An arginine projects from a β-strand in the middle of this site, with an aspartate two places before it and a run of hydrophobic residues after it. The target is the alkaline-shock protein from Erysipelotrichaceae, possibly a single domain of it, and the binder is an antibody Fv. Every structure and effect described here comes from a computational assessment of the interface, and none is measured.

Target sequence: MAQEYIAMNTKEKGLVALSTEVFSSIAAVCVEEDQAVELADKKAFKNAIQSKVVNDRLHIIVNVKVKYNSNVPDVASNLQRKIYENIKHMCDIEPEEIDIRVIGFDFKE

Starting design: VH: QVQLVQSGAEVKKPGSSVKVSCKASGGTFNSYESSWVRQAPGQGLEWMGSIDPILDTANYAQKFQGRVTITADESTSTAYMELSSLRSEDTAVYYCARIQYLMFLHWGQGTLVTVSS VL: DIQMTQSPSSVSASVGDRVTITCRASQGIRHEVNWYQQKPGKAPKLLIYAANNLWSGVPSRFSGSGSGTDFTLTISSLQPEDFATYYCQQFKSGYTFGQGTKVEIK

Predicted starting complex, target first:
Amino acid sequence: MAQEYIAMNTKEKGLVALSTEVFSSIAAVCVEEDQAVELADKKAFKNAIQSKVVNDRLHIIVNVKVKYNSNVPDVASNLQRKIYENIKHMCDIEPEEIDIRVIGFDFKE
Amino acid sequence: QVQLVQSGAEVKKPGSSVKVSCKASGGTFNSYESSWVRQAPGQGLEWMGSIDPILDTANYAQKFQGRVTITADESTSTAYMELSSLRSEDTAVYYCARIQYLMFLHWGQGTLVTVSS
Amino acid sequence: DIQMTQSPSSVSASVGDRVTITCRASQGIRHEVNWYQQKPGKAPKLLIYAANNLWSGVPSRFSGSGSGTDFTLTISSLQPEDFATYYCQQFKSGYTFGQGTKVEIK
Repeated sequence: MAQEYIAMNTKEKGLVALSTEVFSSIAAVCVEEDQAVELADKKAFKNAIQSKVVNDRLHIIVNVKVKYNSNVPDVASNLQRKIYENIKHMCDIEPEEIDIRVIGFDFKE
Repeated sequence: QVQLVQSGAEVKKPGSSVKVSCKASGGTFNSYESSWVRQAPGQGLEWMGSIDPILDTANYAQKFQGRVTITADESTSTAYMELSSLRSEDTAVYYCARIQYLMFLHWGQGTLVTVSS
Repeated sequence: DIQMTQSPSSVSASVGDRVTITCRASQGIRHEVNWYQQKPGKAPKLLIYAANNLWSGVPSRFSGSGSGTDFTLTISSLQPEDFATYYCQQFKSGYTFGQGTKVEIK
């Protein structure tokens, strides 16, 4: 199974490890702030966001619904970029892969 | 770039089974739904079923329920479709496809299955 | 299963003609329909998704409309490369296709 944490290289106080839950939380905030998407399942037991570490590389899957009448590839690409940039800024980690899975459309206005 | 490569053509007798494979290459962490669509000579596209590897659940068209089994092996990045109790009307090209954004964006090359007595 | 019924089965048309293809779902599917083009010996290609969204790289002469049960694919000015078979495909429950509409040169 994949690791549940990734070790950070700190210069000042030894080793720090980040739980994959940190990356999932950052991704969730990015989705919440994006008006064109919402998480596919807001209940924790369905796990709309999966973060795992394989060979010290971070992989993230985000399951979303996209607002009807959106340009789906553009929405997915923009969300992917936001998640990448926020994780890099907040954690100094470059995700290996961020996979945006569109599993439905939101028809609300 | 995702590439889907299917197993080769097969000739089968009525009453037997066929199992077609579909190997994906490209991407390192990819858990998209795999689907199977067939097309009989001169006929239209017919959706058979799909499997979501994350949920480990398969969904089948009513016409094929009970005769088709779709599975996936994540360790080899290979999906399989097995159709049993073959009849001559099952002669068709069988496509695997990957569903992305609820769209059939990536297709295999097709596998001709000929059922003859 | 949701049935998708296309009409016409075929259309004979000339370059420059406006071509309209319709698709009816057996129950309401909102906008959960895609349109594909298929040429002989090749896998289908996506044209329109979610009823009216043009896929990247698809010419603007293609458009889609409709909601609920009735959907339309329109080619505003038919080109030589548009002679092909067209399919609608619902994604509300499963992924069933219409039976196809063949567009032939007149």

Binder residues carry H: for the heavy chain or L: for the light chain, and target residues have no prefix. Numbering runs sequentially along each chain and follows no antibody scheme.

The arginine is Arg101, which in the starting design forms a salt bridge with H:Asp52 and lies against H:Ile54. CDR-H1 reaches over the neighbouring strands, where H:Phe29 meets Lys52, His59, Ile61 and Glu97. CDR-H3 spans the helical residues Val72 and Ala76 and the stretch from Val102 to Phe105. The light chain covers Phe105, Phe107 and the loop running from Tyr68 into the helix.

The first trial scores L:N52W, and the predicted verdict is neutral. In CDR-L2, L:Asn52 hydrogen-bonds to Tyr68, whereas the tryptophan rests against Asn69. Elsewhere, H:Tyr32 loses its hydrogen bond to Asp99. The new packing may roughly offset the lost polar contacts, and the starting design remains the running best.

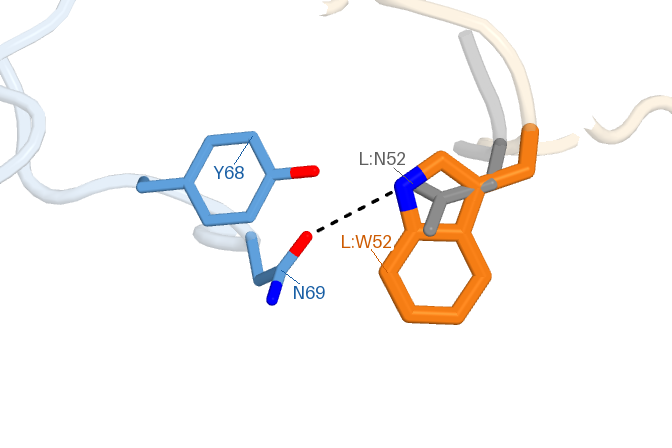
L:N52W beside target Tyr68 and Asn69, with the old side chain in gray, the new one in orange and the target's residues in blue. These views use one predicted model apiece and draw its polar contacts as dashes; a bond that most other predictions lack is treated as absent in the text.

The double mutant H:S31Y + L:R30E is classed as affinity-enhancing by the prediction. H:Ser31, in CDR-H1, contacts the target through a backbone hydrogen bond to Arg101. The tyrosine reaches across the sheet to hydrogen-bond with His59 and pack against Ile61, a combination that suits a ring with a polar tip. In CDR-L1, position 30 lies against Phe107 as either arginine or glutamate. The new tyrosine contacts are the more visible explanation, but the trial cannot divide the credit. Both mutations enter the running best.

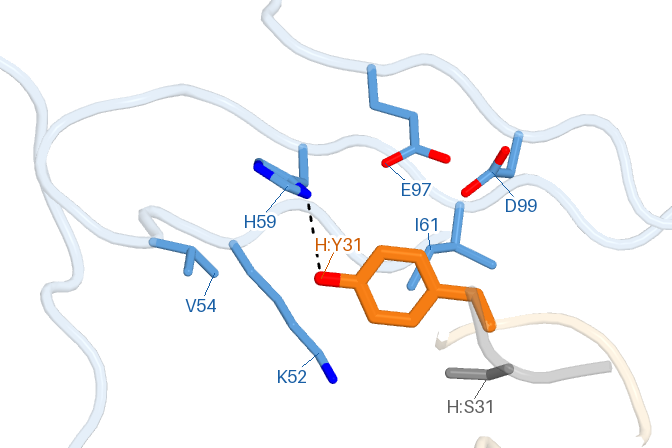
H:S31Y with target Lys52, Val54, His59, Ile61, Glu97 and Asp99.

Relative to the running best, H:Y101W is likely neutral for binding. H:Tyr101, in CDR-H3, sits on the hydrophobic patch formed by Val72, Ala76 and Val102. Tryptophan keeps those contacts, extends to Pro73 and adds a hydrogen bond to the backbone of Ile100. The patch evidently has room for a larger ring, but the extra contacts bring no clear benefit, so tyrosine stays.

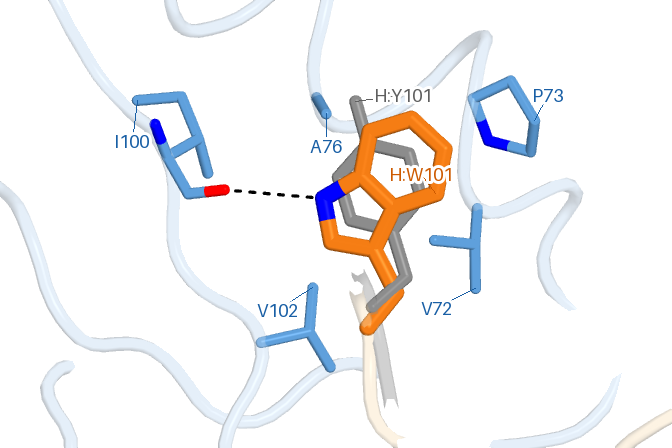
H:Y101W with target Val72, Pro73, Ala76, Ile100 and Val102.

Introduced together, H:Y31A + H:Y101M are predicted to be a large setback for binding. The model cannot place this variant on the target with confidence, so there are no new contacts to read. Alanine removes the ring that reaches His59 and Ile61, while methionine puts a flexible chain where a flat ring covers the Val72 patch. Either loss could be responsible, and neither mutation is kept.

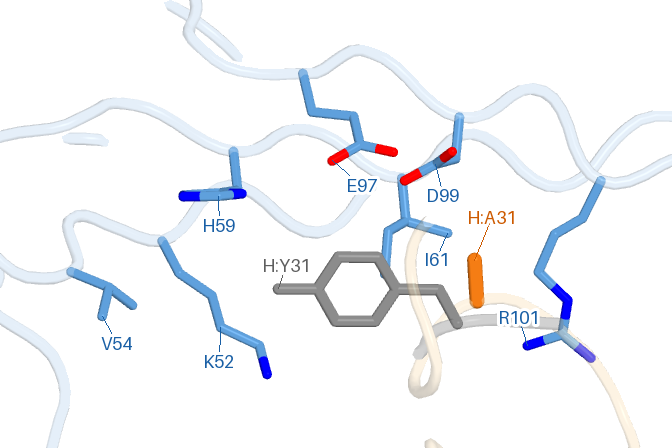
H:Y31A with target Lys52, Val54, His59, Ile61, Glu97, Asp99 and Arg101.

The H:Y101N variant is one to drop, with far worse predicted binding. Asparagine still touches Val72 and Val102 and forms a hydrogen bond to the Val102 backbone, but it no longer reaches Ala76. H:Phe29 also picks up a contact with His59. The likely lesson is that a small polar side chain covers too little of this nonpolar surface, and a backbone hydrogen bond does not make up the difference.

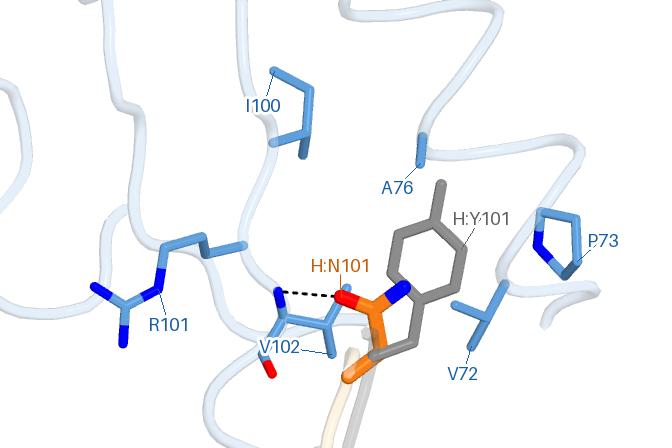
H:Y101N with target Val72, Pro73, Ala76 and Ile100 through Val102.

For H:I54L, the computed verdict is neutral. This CDR-H2 residue lies against Ile61 and Arg101 both before and after the mutation. The two isomers offer similar hydrocarbon bulk, and this spot seems indifferent to where the chain branches. The running best retains isoleucine.

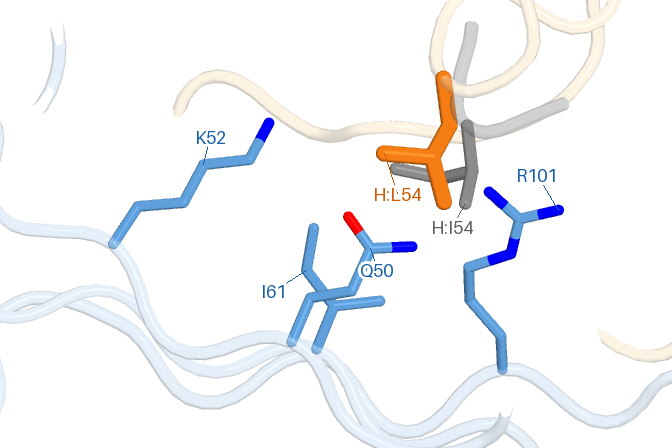
H:I54L with target Gln50, Lys52, Ile61 and Arg101.

The mutant L:Y49T is classed as strongly affinity-reducing in the prediction. Although it is a framework residue, L:Tyr49 packs against Val72 and hydrogen-bonds to the backbone of Ser70 and Val72, where the target's loop enters the helix. With threonine, no reliable bound arrangement emerges. Threonine has a hydroxyl too, but is probably too short to deliver it to that backbone or to replace the ring's packing. The mutation is discarded.

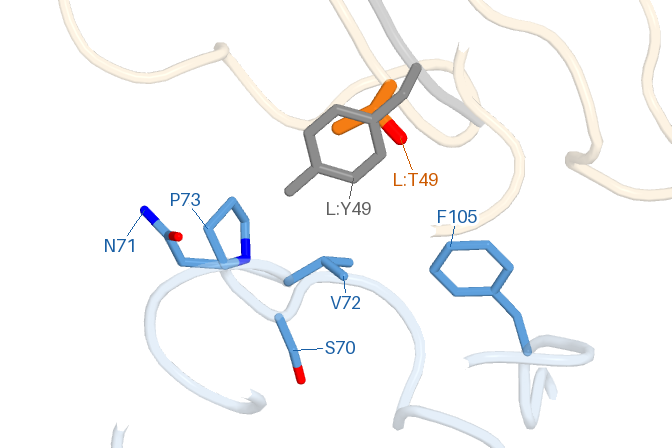
L:Y49T with target Ser70 through Pro73 and Phe105.

H:L102R + L:E30R is expected to be highly detrimental to binding, compared with the running best. H:Leu102, in CDR-H3, lies along Val102, Ile103, Gly104 and Phe105, and L:Glu30 touches Phe107. The double mutant has no dependable modelled complex. Since the starting design docks with arginine at L:30, suspicion falls mainly on the charge placed against the hydrophobic stretch at H:102, though the trial does not isolate it. Both mutations are set aside.

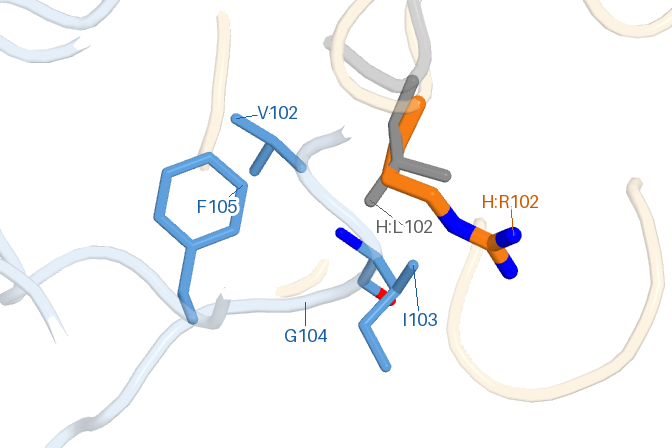
H:L102R with target Val102, Ile103, Gly104 and Phe105.

Introduced into this binder, H:Y101G is a major predicted setback. Glycine leaves no side chain to cover Val72, Ala76 and Val102, and it may also loosen CDR-H3. The model finds no convincing placement for the variant, which fits the idea that this patch needs a broad side chain. Tyrosine is retained.

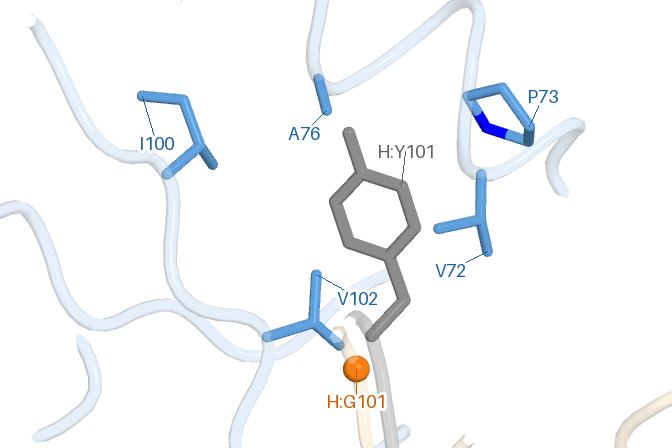
H:Y101G, laid onto the earlier design's pose, with target Val72, Pro73, Ala76, Ile100 and Val102.

The H:Y31L + L:Y49R variant is modelled as binding far worse and is dropped. Its position on the target is too uncertain to give contacts. Leucine cannot make the hydrogen bond from H:Tyr31 to His59, and arginine puts a flexible, charged side chain where L:Tyr49 fits against Val72. The earlier threonine result shows that position 49 is sensitive by itself, so this pair says little about leucine at H:31.

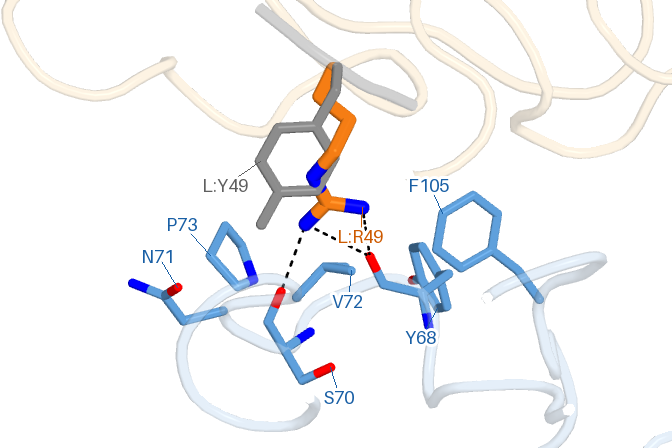
L:Y49R with target Tyr68, Ser70 through Pro73 and Phe105.

Scoring H:Y32D returns a predicted gain. In the running best, H:Tyr32 of CDR-H1 only grazes Asp99. The new aspartate sits close to that same residue, bringing together two negative charges that would ordinarily repel. The contacts do not explain this result. The mutation is carried into the running best.

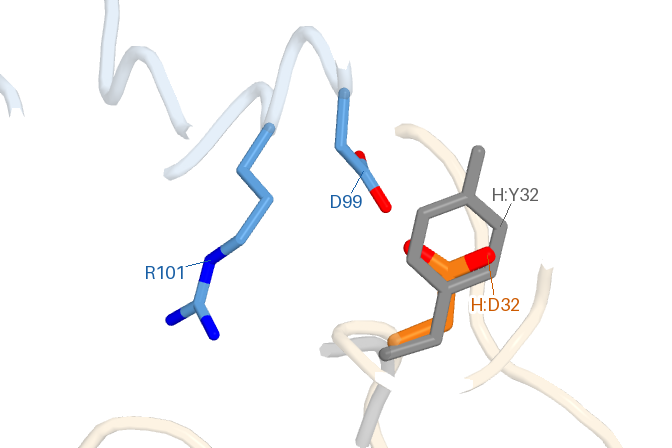
H:Y32D with target Asp99 and Arg101.

The prediction classes L:N53T as affinity-enhancing. In CDR-L2, L:Asn53 brushes Tyr68, Asn69 and Ser70, and threonine makes similarly faint contact with just the last two. The larger changes are nearby: L:His31 gains a hydrogen bond to Tyr68 and L:Asn52 gains one to Asn69, while L:Tyr49 loses its packing on Phe105 and L:Ala50 its packing on Tyr68. The effect may be indirect, with the compact threonine letting its neighbours settle against the target's loop. This variant becomes the running best.

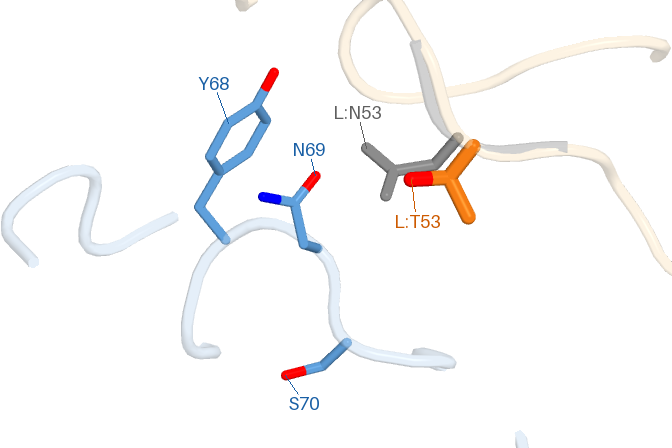
L:N53T with target Tyr68, Asn69 and Ser70.

Against the new running best, H:L102I is likely detrimental to binding. Leucine touches everything from Val102 to Phe105, whereas isoleucine reaches only Val102 and Ile103. The hydrogen bond from L:Asn52 to Asn69 also disappears. Branching closer to the backbone probably pulls the bulk away from Gly104 and Phe105, so shape appears to matter more here than at H:54. Leucine stays.

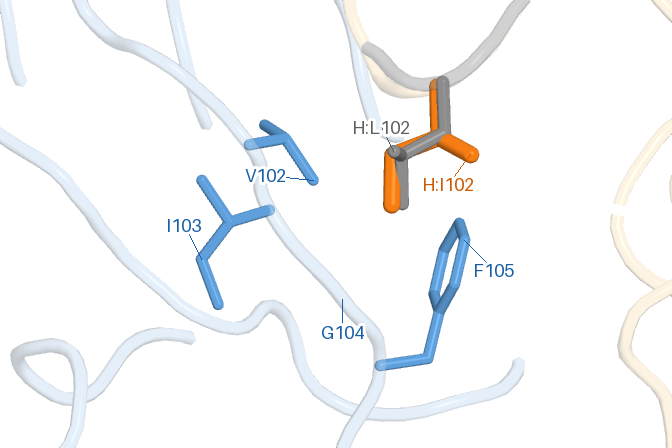
H:L102I with target Val102 through Phe105.

Placed in this binder, L:T53R is a setback for predicted binding. Arginine skims the loop from Tyr68 to Asn71 without making any firm contact. Meanwhile, L:Asn52 loses both its packing on Tyr68 and its hydrogen bond to Asn69, and H:Met103 comes away from Val72. As with threonine, this position seems to act through its neighbours, and a long side chain may unsettle them. Threonine is kept.

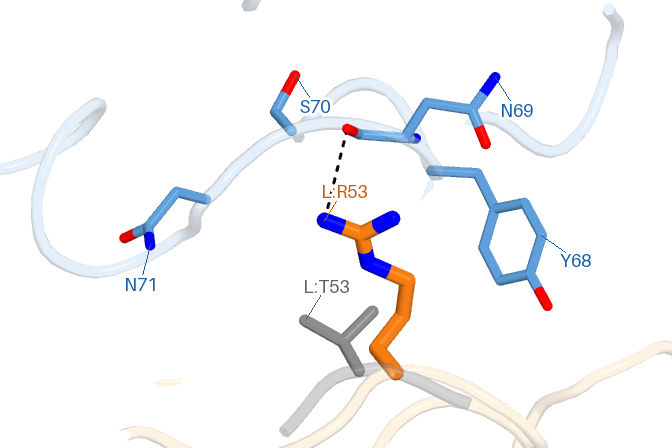
L:T53R with target Tyr68, Asn69, Ser70 and Asn71.

The H:Y101W variant, now made with H:Asp32 and L:Thr53 present, shows no predicted gain or loss. Tyrosine already reaches Pro73 in this background, along with Val72, Ala76 and Val102. Tryptophan covers the same residues and again hydrogen-bonds to the Ile100 backbone. Either ring appears sufficient, and the running best is unchanged.

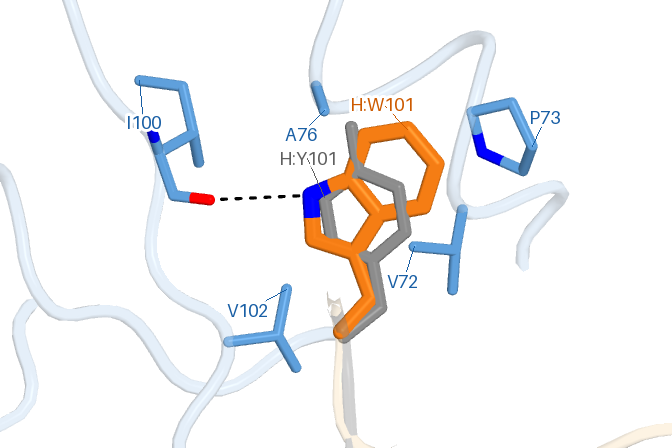
H:Y101W in the updated background, with target Val72, Pro73, Ala76, Ile100 and Val102.

For H:Y101D, the computed verdict is a large loss. The tyrosine's packing on Val72, Pro73, Ala76 and Val102 gives way to a complex the model cannot resolve with confidence. Aspartate is short, like asparagine, and would also put a charge against nonpolar side chains. The mutation is not adopted.

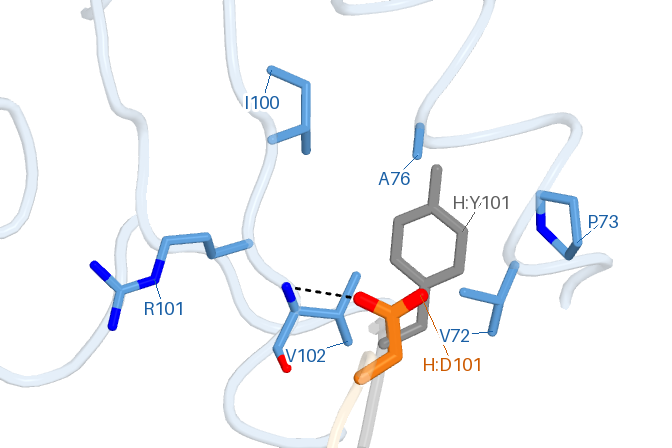
H:Y101D with target Val72, Pro73, Ala76 and Ile100 through Val102.

The best design overall carries H:S31Y + H:Y32D + L:R30E + L:N53T. It is predicted to bind far better than the starting design, and its modelled interface is confident.

Final design: VH: QVQLVQSGAEVKKPGSSVKVSCKASGGTFNYDESSWVRQAPGQGLEWMGSIDPILDTANYAQKFQGRVTITADESTSTAYMELSSLRSEDTAVYYCARIQYLMFLHWGQGTLVTVSS VL: DIQMTQSPSSVSASVGDRVTITCRASQGIEHEVNWYQQKPGKAPKLLIYAANTLWSGVPSRFSGSGSGTDFTLTISSLQPEDFATYYCQQFKSGYTFGQGTKVEIK

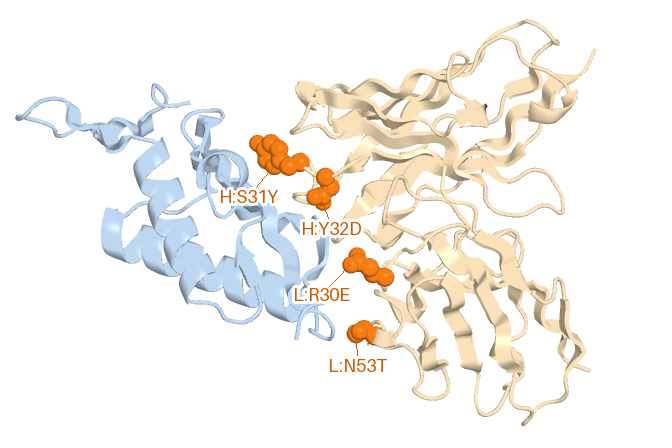
The whole final complex, with the target in pale blue, the binder in pale orange and the side chains that differ from the start as orange spheres.

For this target, the predictions favor a binder that covers two adjoining hydrophobic surfaces. The patch of Val72, Pro73, Ala76 and Val102 calls for a large aromatic at H:101, either tyrosine or tryptophan, and glycine, asparagine and aspartate should be avoided there. The stretch from Val102 to Phe105 prefers leucine to isoleucine at H:102, and arginine is suspect. Tyrosine at L:49 is worth preserving, since it both packs on Val72 and hydrogen-bonds to the target's backbone.

On the sheet, the favored design has tyrosine at H:31, though that mutation is never tested alone. It hydrogen-bonds to His59 and covers Lys52, Ile61, Glu97 and Asp99, much of the area that H:Phe29 occupies at the start. Arg101 pairs with H:Asp52, a residue never varied here, and accepts either isoleucine or leucine at H:54. Aspartate is preferred to tyrosine at H:32, for reasons the contacts leave open.

Along the Tyr68 loop, the predictions favor compact threonine at L:53 over asparagine or arginine, with L:His31 and L:Asn52 supplying the hydrogen bonds. Phe105 and Phe107 remain covered by L:Ala50, L:Phe91 and CDR-L1. Extra bulk has little to recommend it, as tryptophan at L:52 or H:101 brings no predicted gain.